User: What surface does this antibody Fv cover on its target, a bacterial GATA-type domain-containing protein?

Target: MGHNDHMEDDGFNDFLQEVLNGESLEKATEGITKLVIDKGVNSLSEKQRYVFKRDVLDVYTIDGCTRCESPVPWSEMYAATDNGGLCNYCWHMSEKIKHE

Starting design: VH: QVQLVQSGAEVKKPGASVKVSCKGSGYEFVLYKLHWVRQAPGQRLEWIGEIELLVLKTKYNQKFKGRVTLTVDISASTAYMELSSLRSEDTAVYYCARGGWYNRAGFGIWGQGTLVTVSS VL: DVVMTQSPLSLPVTPGEPASISCRSSQSLLRSHGRNYLNWYLQKPGQSPQLLIYGASNRFSGVPDRFSGSGSGTDFTLKISRVEAEDVGVYYCMQNLEAPYTFGQGTKVEIK

Predicted complex (target, then binder):
């Protein structure tokens, strides 16, 4: 995905900060995540990249909205893992229906 | 600007090898998979393989088994495709392309292509 | 390998008219939760391919709304509601469900 505006650097560091704020990560994982925020993914060693993928990215991301299939932007990604895999729009539509 | 810029055209003899480079810029290079696709004259597009840059994991089209190697120089944000034991039917334009974060995303960014001509 | 079959292979069009291209896969591209692993690309003369549609029906960023994709499972359609001169080129469908990822034969769209 080259033109996917949702997958560019907008919100990636904010997503990682939300993970740090909301989760009790292992010390090594926490340190790696902070290093990515500070210096970018390219700064990681091969072993650190494996940990980052396994323990952060694989755990706290989803492959698109479960309702509308649209890409979930980084700014919405952490919330989506907690709300059943919904982008903000679909989650708000779901909440609206419940409270009618 | 998100870009993939490839090395220039190559002319090779049968039996030789070629190594095509693909430099990414404007995004977190190692976060995404890179794919390699070729197109022989008048033929359909053909997927060669992919490299998941974050963990250096590769998958190859079985058609090219043993002849293709995908590598990366992370510090240079540059990926490479090496194809060995070249034959005349390997004459094609070779593209690198970036996949998205999610699996069902297509290839949204393409390099400009590298013509490789294999002739005696 | 998943075989992708397009029709028609050649599609002469008059500007302003609609166009429709069919793509059929030898295996279902539908995964659980209703997701299809089908993309559409346009390769304009002398250019690299460009992504138009992913997930069978999702328009890629910057793609005009005259392009739409539909279908599920094994049968997919790309429609251009009103063809423009810049739409000429070869259209490919591709499956990205399982490696090796495979493309259709291409449909050459040209102005008649």
């Amino acid at each position: 995905m080259g033109h996917n505006d949702h997958m560019e650097d907008d919100g990636f560091n904010d997503f990682l900060q939300e993970v740090l704020n909301g989760e009790s990560l292992e010390k090594a994982t926490e340190g790696i995540t902070k290093l990515v925020i500070d210096k970018g993914v390219n700064s990681l060693s091969e072993k650190q990249r494996y940990v980052f993928k396994r323990d952060v990215l694989d755990v706290y991301t989803i492959d698109g909205c479960t309702r509308c299939e649209s890409p979930v932007p980084w700014s919405e990604m952490y919330a989506a893992t907690d709300n059943g895999g919904l982008c903000n729009y679909c989650w708000h539509m779901s909440e609206k229906i419940k409270h009618e | 600007q998100v870009q993939l810029v490839q090395s220039g055209a190559e002319v090779k003899k049968p039996g030789a090898s070629v190594k095509v480079s693909c430099k990414g810029s404007g995004y977190e290079f190692v976060l995404y998979k890179l794919h390699w696709v070729r197109q022989a004259p008048g033929q359909r597009l053909e997927w060669i393989g992919e490299i998941e840059l974050l963990v250096l994991k590769t998958k190859y089209n079985q058609k090219f088994k043993g002849r293709v190697t995908l590598t990366v120089d992370i510090s240079a944000s540059t990926a490479y495709m090496e194809l060995s034991s070249l034959r005349s039917e390997d004459t094609a334009v070779y593209y690198c392309a970036r996949g998205g974060w999610y699996n069902r995303a297509g290839f949204g960014i393409w390099g400009q292509g590298t013509l490789v001509t294999v002739s005696s | 390998d998943v075989v992708m079959t397009q029709s028609p292979l050649s599609l002469p069009v008059t500007p302003g008219e609609p166009a429709s291209i069919s793509c059929r896969s030898s295996q279902s591209l539908l995964r659980s939760h209703g997701r299809n692993y089908l993309n559409w690309y346009l390769q304009k003369p002398g250019q690299s391919p460009q992504l138009l549609i992913y997930g069978a029906s999702n328009r890629f960023s910057g793609v005009p709304d005259r392009f739409s994709g539909s279908g599920s499972g094994t049968d997919f359609t790309l429609k251009i509601s009103r063809v423009e001169a810049e739409d000429v080129g070869v259209y490919y469908c591709m499956q990205n469900l399982e490696a090796p990822y495979t493309f259709g034969q291409g449909t050459k769209v040209e102005i008649k």

Model: It covers a helical face, including hydrophobic F12, V41 and W74 and basic R49 and K53, and a loop bearing acidic D63 and E69. All structures and binding effects here are computed, not measured. Binder residues are marked VH or VL, target residues are unmarked, and numbering is sequential along each chain.

User: VH L31, in CDR-H1, rests against F12. Does VH L31D make the modelled binder stickier?

Model: No, far less sticky, by prediction. No reliable bound arrangement emerges, probably because aspartate puts a charge against an aromatic ring.

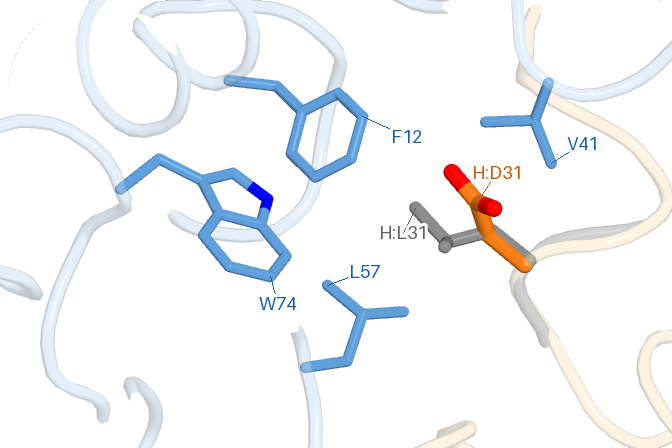
VH L31D overlaid on the earlier pose, with the old side chain gray, the new orange, and target F12, V41, L57 and W74 blue. The close-ups each come from a single predicted structure, whose polar contacts are dashed; the text counts only contacts that most of the models share.

User: VH I109, in CDR-H3, has no stable target contact. What is the predicted effect of VH I109Q?

Model: None to speak of. Glutamine also makes no lasting contact, which may explain the tolerance. The starting design stays.

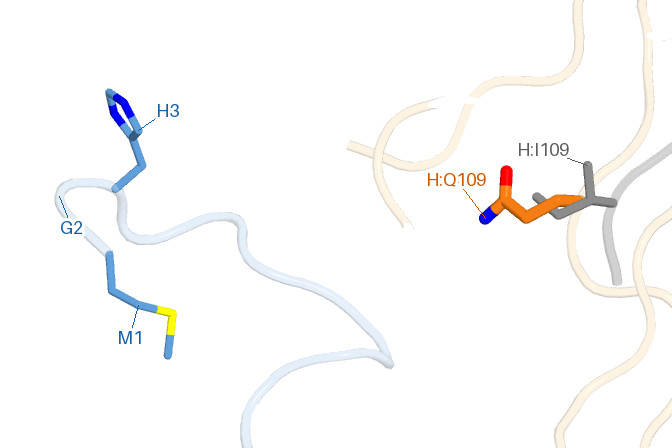
VH I109Q with target M1, G2 and H3.

User: VH L56, in CDR-H2, touches E46. How does VH L56E change affinity?

Model: It is predicted to stay about level. Glutamate forms a salt bridge with R49, but the pose shifts and VH W101 loses its hydrogen bond to T61, perhaps cancelling the gain. The edit is dropped.

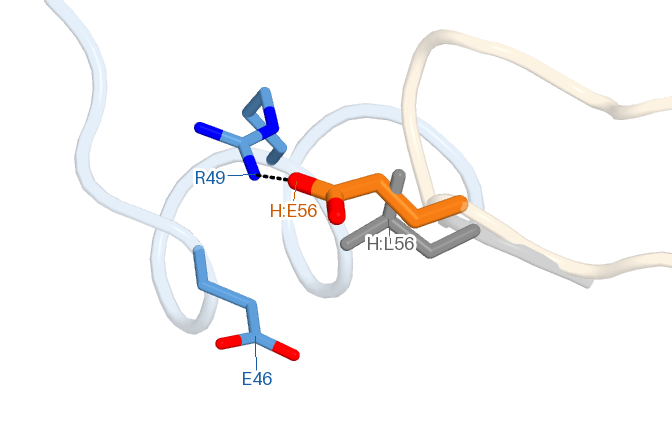
VH L56E with target E46 and R49.

User: VH R98, in CDR-H3, makes no consistent target contact. Does VH R98V raise, lower or preserve binding?

Model: It lowers predicted binding, and the candidate has no dependable pose. The contacts do not explain why.

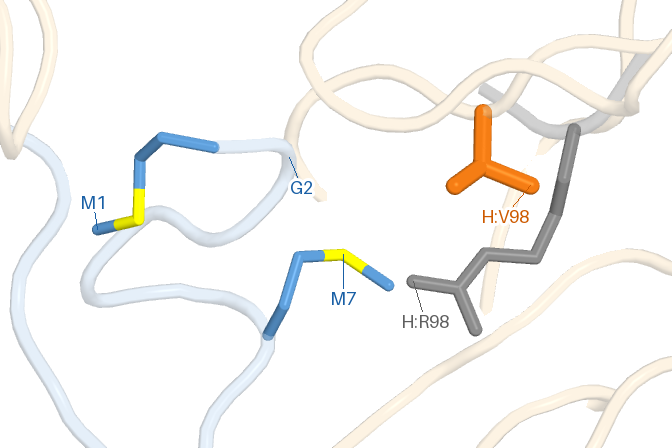
VH R98V with target M1, G2 and M7.

User: VH N103, in CDR-H3, grazes D63. Does VH N103E make the binder stickier?

Model: Yes, it is predicted to be stickier, and becomes the best design so far. Its backbone hydrogen-bonds to D63, and VH R104 gains a salt bridge with E69. These may outweigh having two negative charges close together.

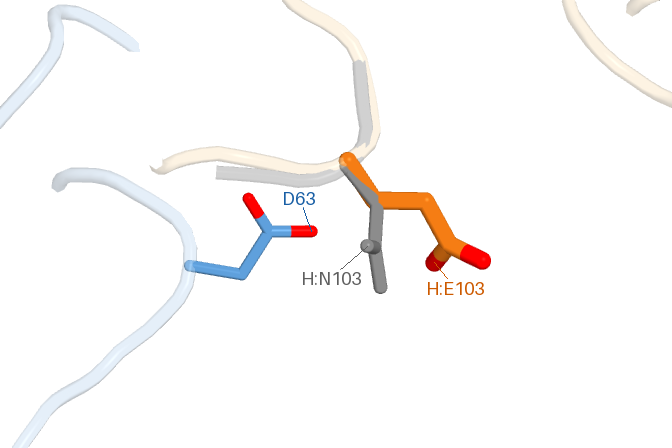
VH N103E with target D63.

User: VH V30, in CDR-H1, now contacts only V41. What verdict describes the computed effect of VH V30L?

Model: Improvement, so it is carried forward with VH N103E. Leucine reaches both V41 and N42, and VH Y32 now meets D9. The longer side chain seems to fit this helical patch better.

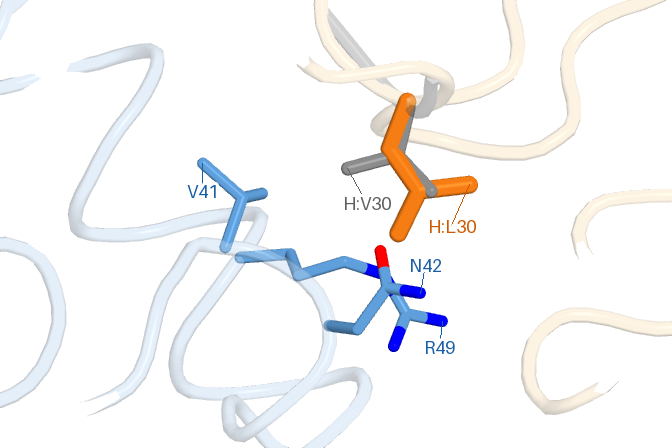
VH V30L with target V41, N42 and R49.

User: VH R104, in CDR-H3, lies against E69 and hydrogen-bonds to its backbone. How does VH R104L change affinity?

Model: Predicted affinity hardly moves. Leucine only brushes E69 and hydrogen bonds to D63 are lost, but VL N58 bonds to E69 and VH V55 meets Y50, possibly compensating. Arginine stays.

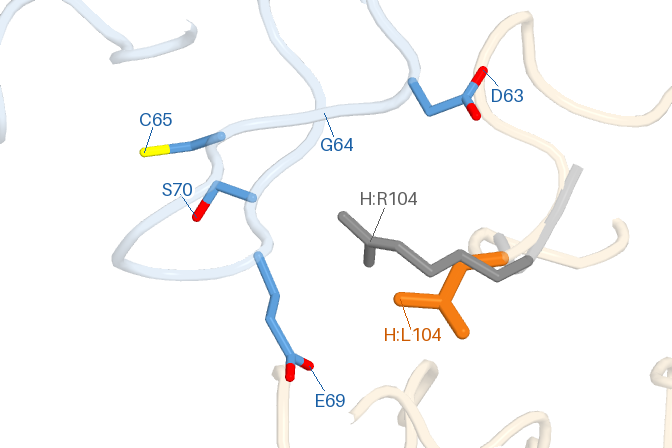
VH R104L with target D63, G64, C65, E69 and S70.

User: VH L30 spans V41 and N42. Does VH L30T raise, lower or preserve binding?

Model: It lowers modelled binding. Threonine keeps V41 and hydrogen-bonds to N42, while VH Y32 loses D9. The polar bond apparently cannot replace leucine's packing.

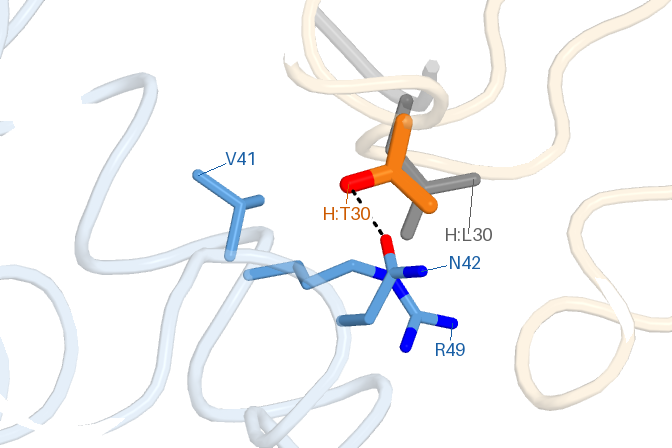
VH L30T with target V41, N42 and R49.

User: VH E52, in CDR-H2, forms a salt bridge with K53. Is the binder stickier with VH E52V?

Model: No, it is expected to be less sticky. Valine has no lasting contact, and CDR-H3 hydrogen bonds to D63 and E69 also disappear. Losing the charge pair is the likely cause.

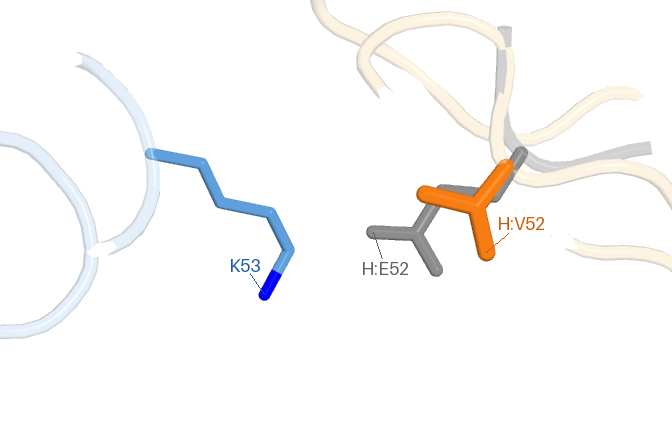
VH E52V with target K53.

User: VH W101, in CDR-H3, sits against L57, T61 and W74. What is predicted for VH W101R?

Model: Improvement, making this candidate the best design so far. Arginine still lies against W74 and adds a hydrogen bond to the backbone of V72. Elsewhere, VH V2 meets E8 and VL N58 bonds to E69. A long side chain with a polar tip plausibly suits this spot between helix and loop.

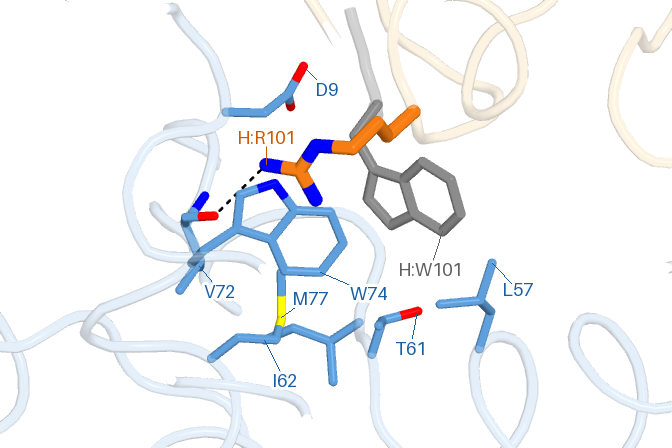
VH W101R with target residues including L57, T61, V72 and W74.

User: VH L31 still touches F12. How does VH L31K change affinity?

Model: It sharply lowers predicted affinity, leaving no trustworthy pose. Both charges fare badly here, suggesting that F12 needs a nonpolar partner.

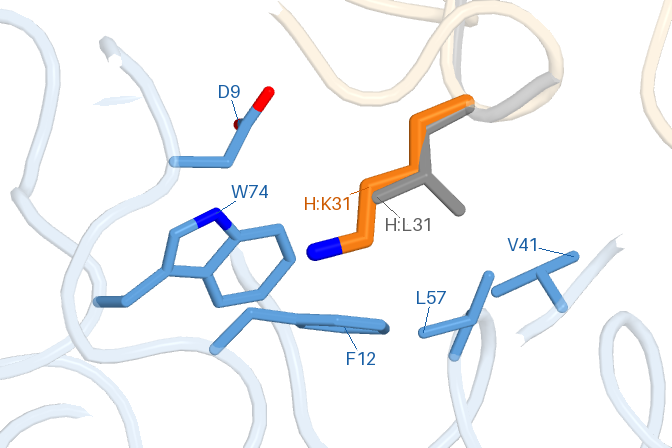
VH L31K overlaid on the earlier pose, with target D9, F12, V41, L57 and W74.

User: VH E52 lies along K53 and pairs with its charge. Does VH E52P raise, lower or preserve binding?

Model: It greatly lowers computed binding, and the binder's placement becomes uncertain. Like valine, proline removes the salt bridge, and it may also distort the CDR-H2 backbone.

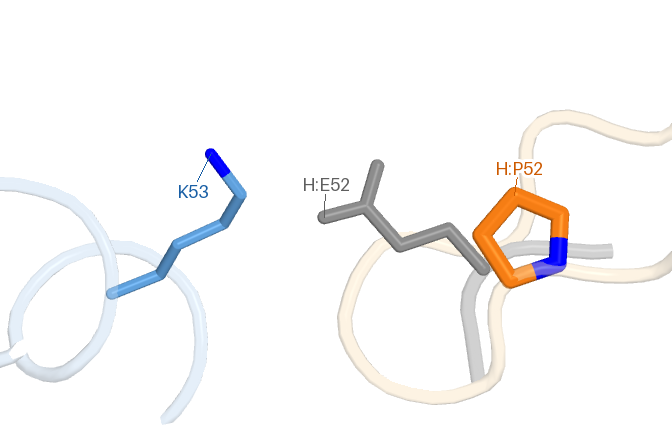
VH E52P with target K53.

User: VH L30 still covers V41 and N42. Does VH L30K make the binder stickier?

Model: No, it is predicted to be far less sticky, with no convincing pose. Lysine has the reach, but its charge is probably unwelcome beside V41.

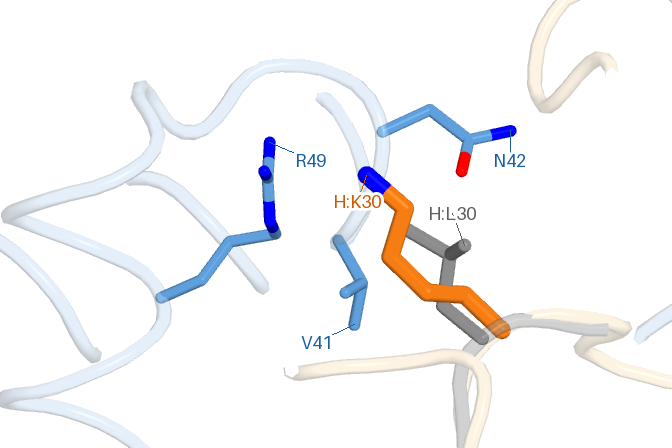
VH L30K with target V41, N42 and R49.

User: In the best design so far, VH R98 has a salt bridge with E8. What word sums up the prediction for VH R98L?

Model: Decline, and a large one. Leucine holds no target residue, the pose shifts, and VH E28 and VH Y32 lose their hydrogen bonds to D9. Since valine hurts even in a design lacking that bridge, arginine may also support the binder's loop shape.

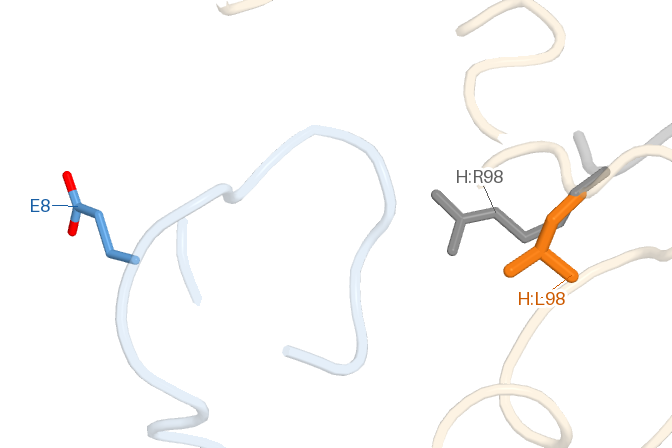
VH R98L with target E8.

User: How does VH L30I, replacing the leucine against V41 and N42, change affinity?

Model: It is predicted to lower it. Isoleucine keeps V41 but misses N42, and VH Y32 loses D9. Valine, threonine and isoleucine all branch next to the backbone and all trail leucine, so shape appears to matter as well as hydrophobicity.

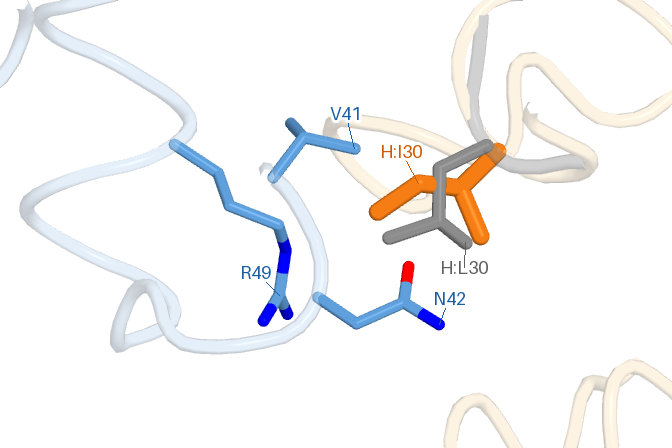
VH L30I with target V41, N42 and R49.

User: Which design is best overall?

Model: VH V30L+W101R+N103E is predicted to bind far better than the start, with moderate confidence in its modelled interface.

Its sequence: VH: QVQLVQSGAEVKKPGASVKVSCKGSGYEFLLYKLHWVRQAPGQRLEWIGEIELLVLKTKYNQKFKGRVTLTVDISASTAYMELSSLRSEDTAVYYCARGGRYERAGFGIWGQGTLVTVSS VL: DVVMTQSPLSLPVTPGEPASISCRSSQSLLRSHGRNYLNWYLQKPGQSPQLLIYGASNRFSGVPDRFSGSGSGTDFTLKISRVEAEDVGVYYCMQNLEAPYTFGQGTKVEIK

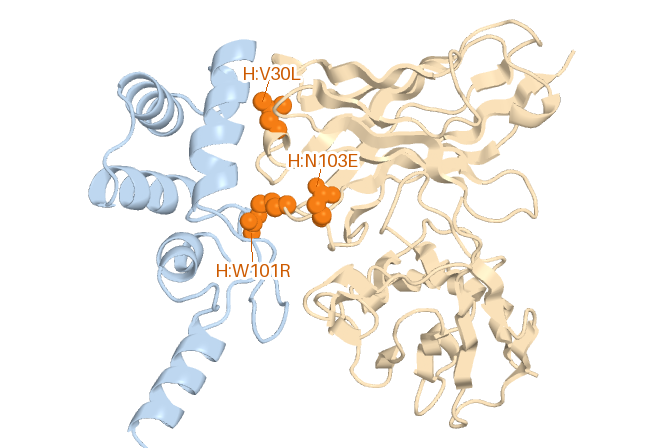
The final complex, target pale blue and binder pale orange, with side chains changed from the start as orange spheres.

User: What does this target want from a binder?

Model: On the helical face, the predictions favor leucine at VH 30 against V41 and N42, leucine at VH 31 against F12, and glutamate at VH 52 opposite K53. In CDR-H3, they favor arginine at VH 98 for E8, arginine at VH 101 for W74 and the V72 backbone, and glutamate at VH 103, although its bond to D63 does not persist in the final model. VH 56, VH 104 and VH 109 each tolerate the one edit tried.

They disfavor charge at VH 31, lysine or side chains branched next to the backbone at VH 30, and nonpolar replacements for VH E52 or VH R98.